Substitutions in a minibinder against a DUF4351 domain-containing protein

The target is a DUF4351 domain-containing protein from Cyanophyceae.

Target sequence: MMTLSHELQSSLESKIKQFEEEITMPLVSNMELRGMERGKEIGKEIGKEIGKEIGVLEKSRDAIKTVLTVRFGEISSEIEEIIGKMTNSTILEELLKLAATANSLAEFKQSLAKIQS

Starting binder sequence: SPLSPQIKTSAAVILVLLDHSGLDDEITRKVERKALEIYRIALDPNADREIERLSKEIIDLLKDDKDIFMVTARKVAKVIKARARQLIKENS

Structure prediction before any mutation:
């Protein structure tokens, strides 16, 4: 069972809801500054929830998992295992682009299966 | 329309990508502010033209960036722009 992606979704929704409640302030420069700080905070919270301290490969693996979770919800342990075993940075970069832009999780899975074969 | 929630999610994806890049230069901060604004207004039916404008600005800001997270963010901004254009056509 993929409990980490469910917790990530709940944490994300909570942070986003909190942000939405805070944006009613009418100050132009204060709104811009708060928006900037809030955006970094949201991005860091998402990465912190599922990411780990890492080198270049783990940074890419973490980004793929985070993007898929944000877009499609929890991801299967099968997908996590396949991504976690990949050591080719060029393939991970292509998978990141696909995770961010694929029309569906099924499309992502099909491409992932082709890479394994 | 399923496009407005998809725009909101795509703006969150841009924010994730910017964070993973680790960059904190002026271009990155401008993109972050614009993605947050898209996120805030994505579900407003009167915001489609503004969403298109903001997404075009992100695309232009990132046009020369070679970092994989920024290249990917630019691709996502293009998706947002296309979805906003579709909503504008549907409402015209």
């Amino acid at each position: 069972m993929m409990t980490l992606s469910h917790e990530l979704q709940s944490s994300l929704e909570s942070k986003i809801k909190q942000f939405e409640e805070e944006i009613t302030m009418p100050l132009v420069s204060n709104m811009e500054l708060r928006g900037m700080e809030r955006g970094k905070e949201i991005g860091k919270e998402i990465g912190k929830e599922i990411g780990k301290e890492i080198g270049v490969l783990e940074k890419s693996r973490d980004a793929i998992k985070t993007v898929l979770t944000v877009r499609f919800g929890e991801i299967s342990s099968e997908i996590e295992e396949i991504i976690g075993k990949m050591t080719n940075s060029t393939i991970l970069e292509e998978l990141l682009k696909l995770a961010a832009t694929a029309n569906s999780l099924a499309e992502f899975k099909q491409s992932l299966a082709k890479i394994q074969s | 329309s399923p496009l407005s929630p998809q725009i909101k999610t795509s703006a969150a994806v841009i924010l994730v990508l910017l964070d993973h890049s680790g960059l904190d230069d002026e271009i990155t901060r401008k993109v972050e502010r614009k993605a947050l604004e898209i996120y805030r207004i994505a579900l407003d039916p009167n915001a489609d033209r503004e969403i298109e404008r903001l997404s075009k600005e992100i695309i232009d800001l990132l046009k020369d960036d070679k970092d994989i997270f920024m290249v990917t963010a630019r691709k996502v901004a293009k998706v947002i722009k296309a979805r906003a254009r579709q909503l504008i056509k549907e409402n015209s």

All structures and outcomes here are computed, so each verdict reflects a prediction of the interface and not a laboratory measurement.

What does R29Y+T72Y do, given that binder R29 in helix 2 rests against target M36 and binder T72 in helix 4 against target L96? The modelled interaction gets far weaker, and the binder can no longer be placed reliably. Tyrosine may be too large for the space threonine occupies, although either substitution could be responsible.

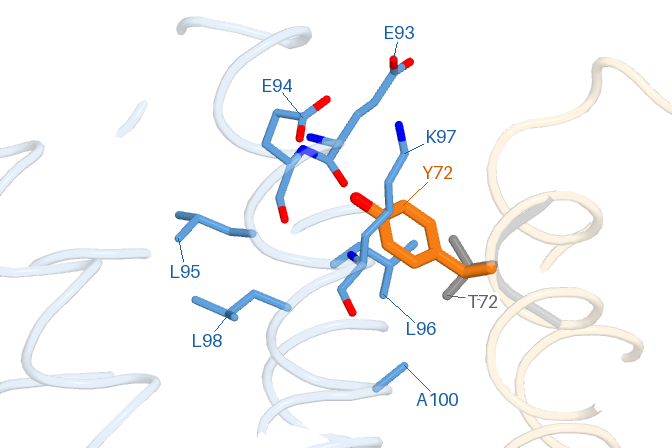
T72Y is overlaid on the earlier pose near target L96 and K97, with the old side chain gray, the new one orange and target residues blue. Dashes in these pictures mark polar contacts in a single prediction; the text follows the consensus of the predictions, so the two can differ.

How does K8F+H20Q fare? Binder K8 has no stable target contact, while H20 hydrogen bonds to target D62, makes a backbone hydrogen bond with K59 and lies against A63 and T66. The pair is predicted to be very harmful, leaving no dependable binding geometry. Glutamine can hydrogen bond, but may be a poor replacement for a ring here.

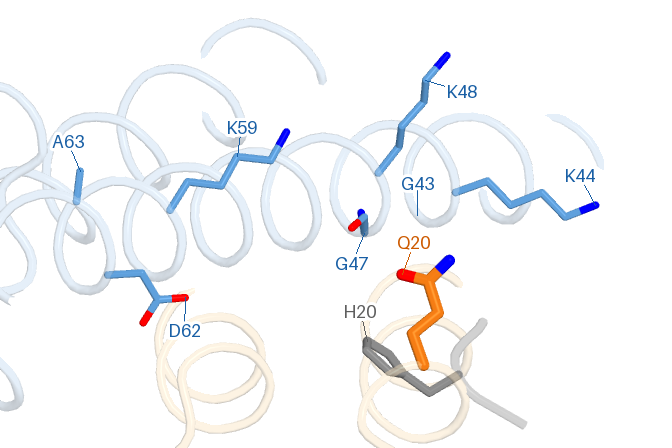
H20Q is shown with target residues including K59, D62 and A63.

What follows from D24E+R40P, where binder loop residue D24 forms a salt bridge with target K40 and binder R40 has no lasting partner? A much weaker interaction is predicted, with the binder's placement uncertain. Glutamate keeps the negative charge, so the likelier cause is proline, which lacks a backbone amide hydrogen and may distort helix 2.

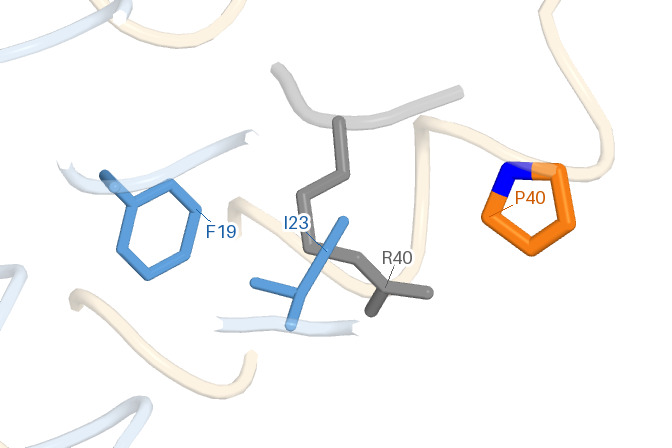
R40P is overlaid on the earlier pose, with target F19 and I23.

Binder R33 lies against target E32, and binder T72 against target L96. What happens with R33W+T72W? This candidate is predicted to be far worse than the start and yields no trustworthy arrangement. A second bulky aromatic at position 72 adds to the suspicion that room is limited there, though R33W may contribute.

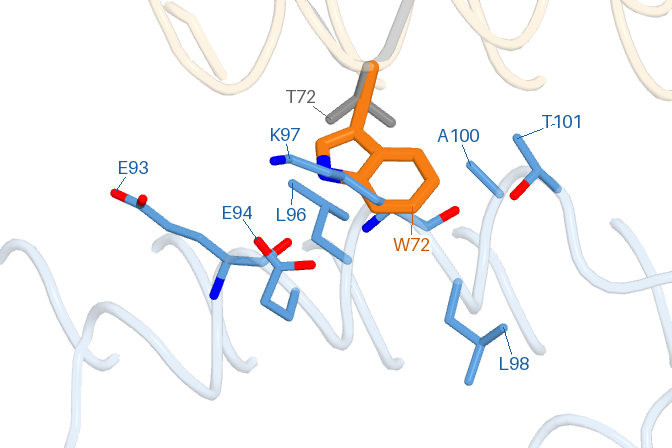
T72W is overlaid on the earlier pose near target L96, K97 and A100.

Neither K8 nor Y39 of the binder holds a steady contact with the target, so what does K8G+Y39M do? The modelled interaction weakens sharply, and no reliable pose emerges. Contacts do not explain this, but flexible glycine might destabilize helix 1.

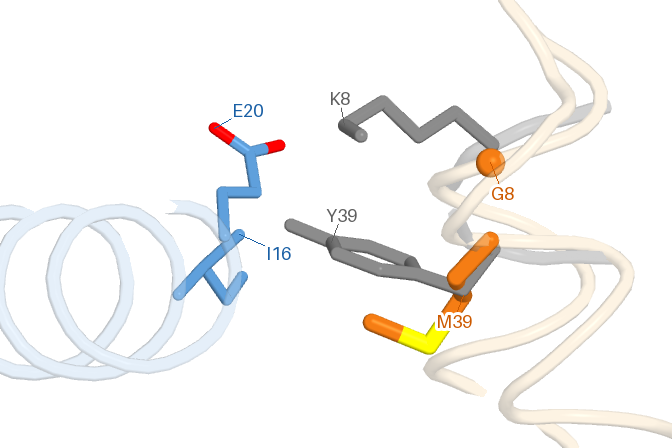
Y39M and K8G are overlaid on the earlier pose, with target I16 and E20.

What about K8S+R40W, which also replaces binder residues without lasting target contacts? It is predicted to be harmful, and the starting sequence remains the best design so far. Neither new side chain finds a partner, leaving the cause unclear. Every candidate that replaces K8 has lost ground, which could reflect an indirect role.

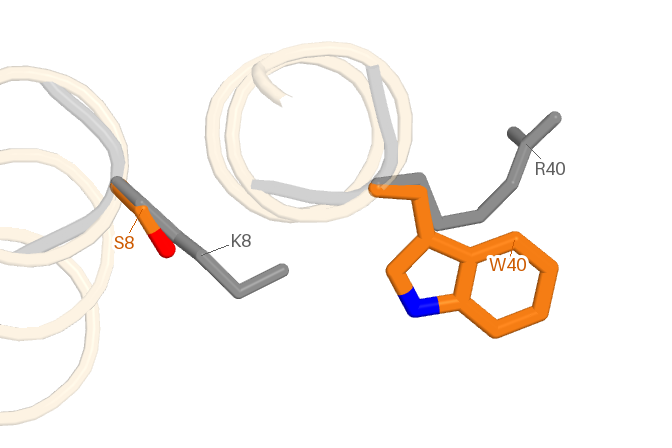
R40W and K8S are shown with the old binder overlaid on the new pose and no target residue close enough to draw.

How does L36W+K75E compare, given that binder L36 sits over target G35 and G39 and binder K75 lies against target K97? The modelled interaction gets far stronger, and both substitutions are carried forward. W36 rests on target R38 and I42, E75 grazes target T101, and binder T72 gains contact with target K97. The broader ring may pack better, and removing a lysine beside K97 may relieve charge repulsion, but their contributions cannot be separated.

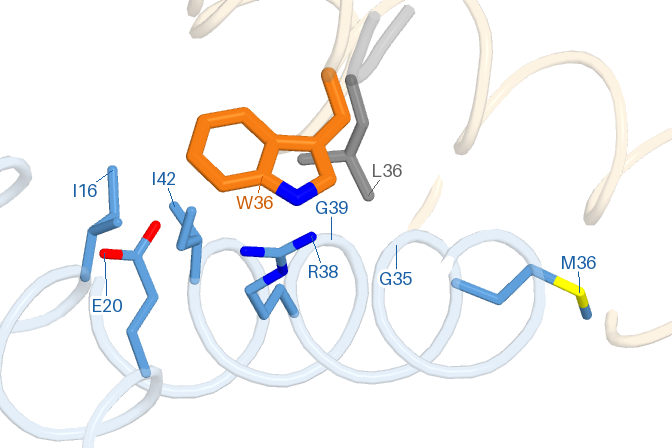
L36W is shown with target residues including G35, R38, G39 and I42.

In this updated design, binder L15 only brushes target G39, while binder I68 lies against target E93 and K97. What does L15N+I68L change? It is predicted to be harmless but no improvement, and is not kept. The binder shifts, N15 has no stable partner, and L68 meets target E93 and L96. Leucine probably serves much as isoleucine does, being similarly sized and hydrophobic.

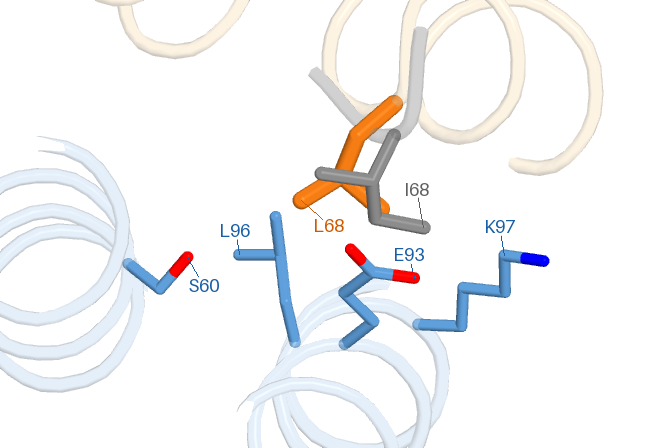
I68L is shown with target S60, E93, L96 and K97.

What is the effect of D19A+R29K, when binder D19 touches target G43 and binder R29 now has no steady partner? The modelled interaction stays about the same, so the best design so far stands. The pose moves, and neither new residue holds a target contact. This suggests that the contact with G43 contributes little.

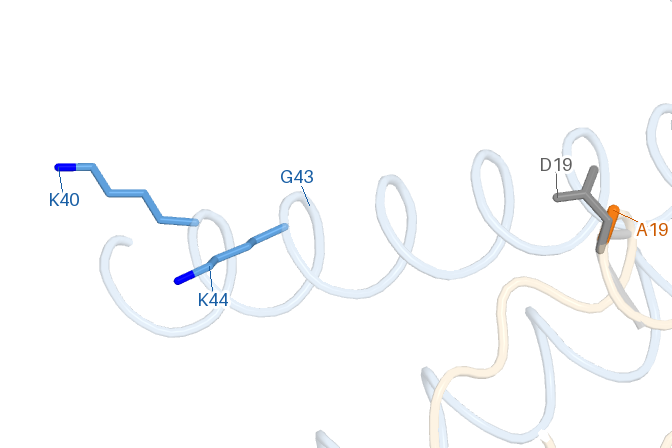
D19A is shown with target K40, G43 and K44.

Binder R33 now rests on target M36, and binder I68 on target E93 and K97. How does R33M+I68K turn out? The modelled interaction gets weaker. M33 has no stable contact, while K68 hydrogen bonds to target S60 and stays against E93. The new bond may not repay the lost packing or the cost of a positive charge near target K97.

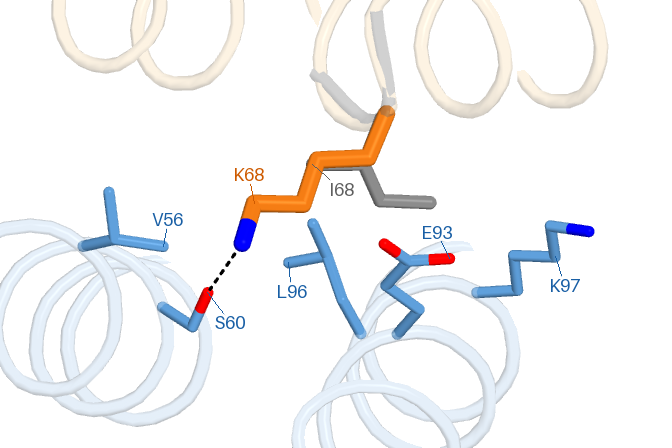
I68K is shown with target residues including S60, E93 and K97.

What comes of T9R+D24R, where binder T9 sits against target V70 and R71 and binder D24 no longer has a steady partner? The pair is predicted to be harmful. In a shifted pose, R9 only skims V70 and R71, and R24 finds no lasting contact. A long, positive side chain probably suits the neighborhood of target R71 less well than compact threonine.

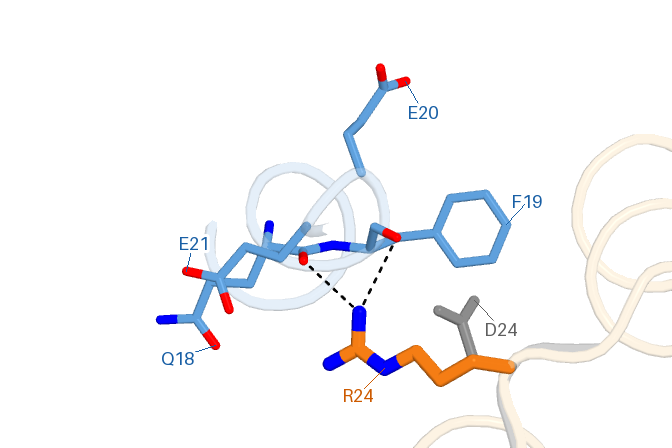
D24R is shown near target Q18, F19, E20 and E21, with the old binder overlaid on the new pose.

How does H20F+V79Q fare? Binder H20 hydrogen bonds with target K59 and D62 and lies against D62 and A63, while binder V79 touches target T101. The pair is predicted to be helpful and joins the best design so far. As the pose shifts, F20 loses the hydrogen bond to D62, keeps the backbone bond with K59 and covers K59, D62, A63 and T66. Q79 stays against T101 and hydrogen bonds to its backbone. Broader ring packing, the new bond or both could explain the gain.

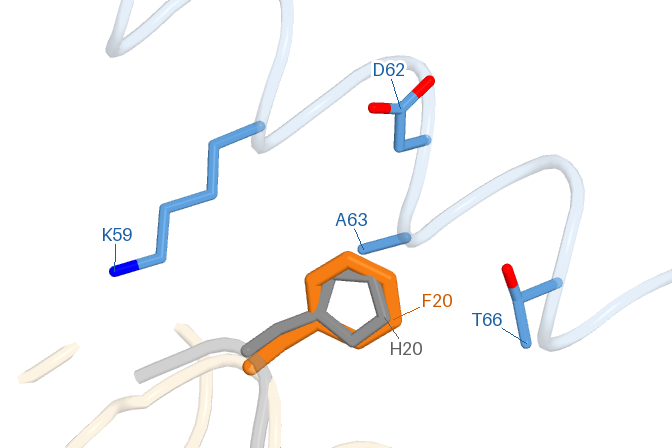
H20F is shown with target K59, D62, A63 and T66.

With binder F20 covering that patch and binder F69 against target K59, A63 and L96, what does F20I+F69V do? The modelled interaction becomes much weaker. I20 retains only packing against K59 and A63, V69 hardly reaches L96, and binder L17 trades target L96 for V67. The smaller, branched side chains seem unable to fill the space the rings occupy.

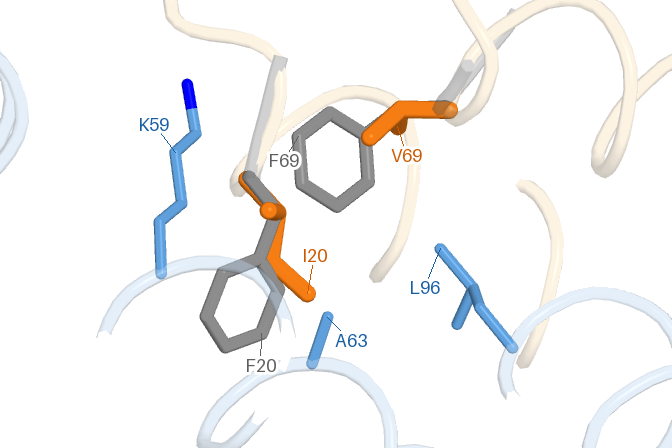
F20I and F69V are shown with target K59, A63 and L96, the old binder overlaid on the new pose.

What happens under S21V+F69K, given that binder S21 grazes target K59 and F69 spans target K59, A63 and L96? The prediction is a large loss, with no reliable placement of the binder. Lysine would bring a charge into a largely hydrophobic contact beside positive K59, a plausible cause, although S21V may share the blame.

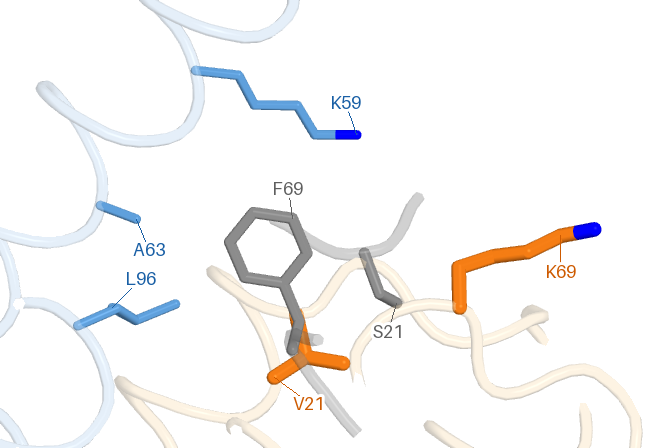
F69K and S21V are overlaid on the earlier pose, with target K59, A63 and L96.

Binder V16 touches target T66, and binder L17 touches target L96. Does exchanging them through V16L+L17V matter? The exchange is predicted to be very harmful. The binder shifts, with L16 reaching target V70 as well as T66, while V17 leaves L96 and only brushes target V67. Since composition is unchanged, the placement of bulk along helix 1 appears to matter.

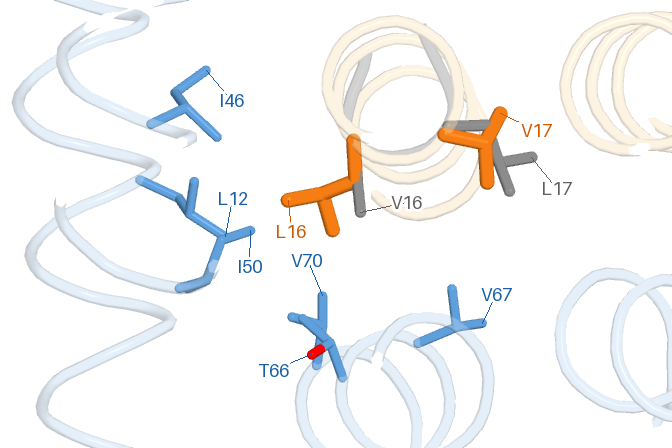
V16L and L17V are shown near target T66, V67 and V70, with the old binder overlaid on the new pose.

How does S21A+V76I compare, where binder S21 lightly touches target K59 and binder V76 rests on target A100? The modelled interaction gets far weaker. Both new residues keep those contacts, but binder T72 loses target L96 while binder V13 gains target V70. The extra carbon at position 76 might nudge helix 4 away, though these modest changes do not fully explain so large a loss.

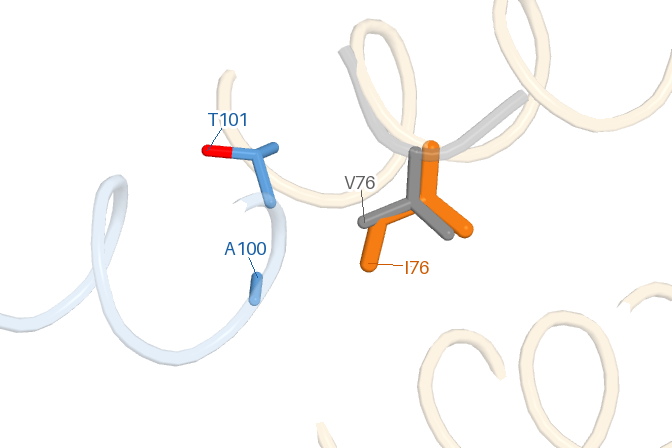
V76I is shown with target A100 and T101.

What results from F20H+Q79N, when binder F20 covers target K59, D62, A63 and T66 and binder Q79 bonds to the backbone of target T101? A weaker interaction is predicted. In the shifted pose, H20 keeps the backbone bond with K59 and regains the bond to D62, but packs only against A63. N79 scarcely reaches T101. Phenylalanine's coverage and glutamine's length may both be useful.

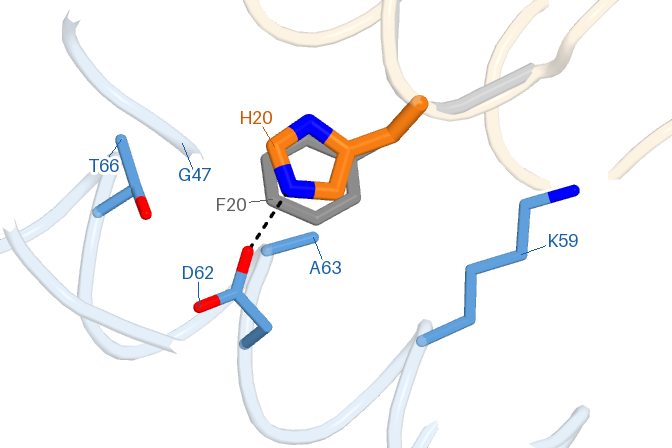
F20H is shown near target K59, D62, A63 and T66, with the old binder overlaid on the new pose.

Binder V16 lies against target T66, and binder Q79 both touches and hydrogen bonds to target T101. What does V16E+Q79M bring? It is predicted to be strongly harmful. E16 and M79 keep the same neighbors, but the hydrogen bond disappears, the pose moves and binder V13 picks up target V70. Partly burying a charge at position 16 may be costly, and methionine cannot donate the bond that glutamine does.

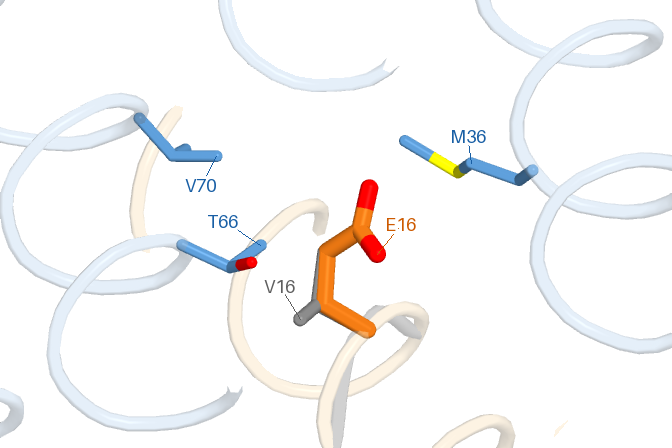
V16E is shown with target M36, T66 and V70, the old binder overlaid on the new pose.

What does I68Y+T72Q do, given that binder I68 contacts target E93 and K97 and binder T72 contacts target L96 and K97? The modelled interaction weakens greatly, and the binder's position becomes uncertain. Enlarging side chains on successive turns of helix 4 may crowd the target, in keeping with the other large replacements at position 72.

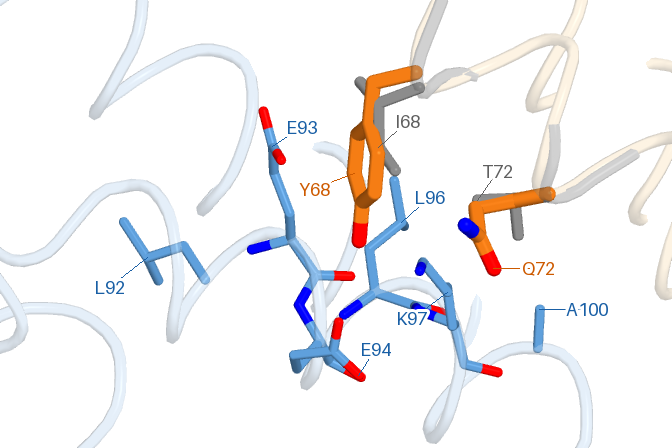
I68Y and T72Q are overlaid on the earlier pose near target E93, L96 and K97.

The best design overall carries H20F+L36W+K75E+V79Q. Its interface is modelled with confidence, and its predicted interaction is far stronger than that of the start.

Final binder sequence: SPLSPQIKTSAAVILVLLDFSGLDDEITRKVERKAWEIYRIALDPNADREIERLSKEIIDLLKDDKDIFMVTAREVAKQIKARARQLIKENS

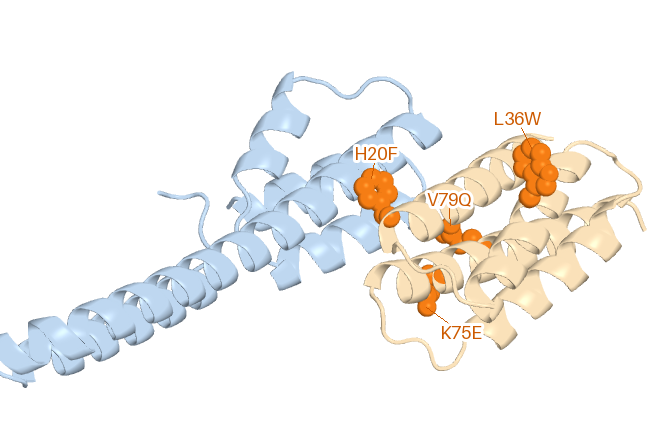
The whole final complex is shown with the target pale blue, the binder pale orange and the side chains that differ from the start as orange spheres.

The predictions favor a closely fitted, mostly hydrophobic face on binder helices 1 and 4, although paired substitutions make each preference an inference. On helix 1, compact T9, V13 and V16 meet the target patch of T66, V67, V70 and R71, while L17 reaches target L96. Phenylalanine is favored at binder positions 20 and 69, around target K59 and A63. Helix 4 also does best with isoleucine or leucine at 68, small threonine at 72, valine at 76 against target A100, and glutamine at 79 to reach the backbone of target T101. Binder W36 and E75 arrive together with the largest predicted gain, yet neither is among the final design's main contacts.

The predictions argue against added bulk at binder positions 16, 72 and 76, smaller side chains at 17, 20 and 69, a negative charge at 16, and positive charges facing target K59, R71 or K97. They also favor retaining binder K8 and avoiding new proline or glycine within the helices, even where no steady target contact is at stake.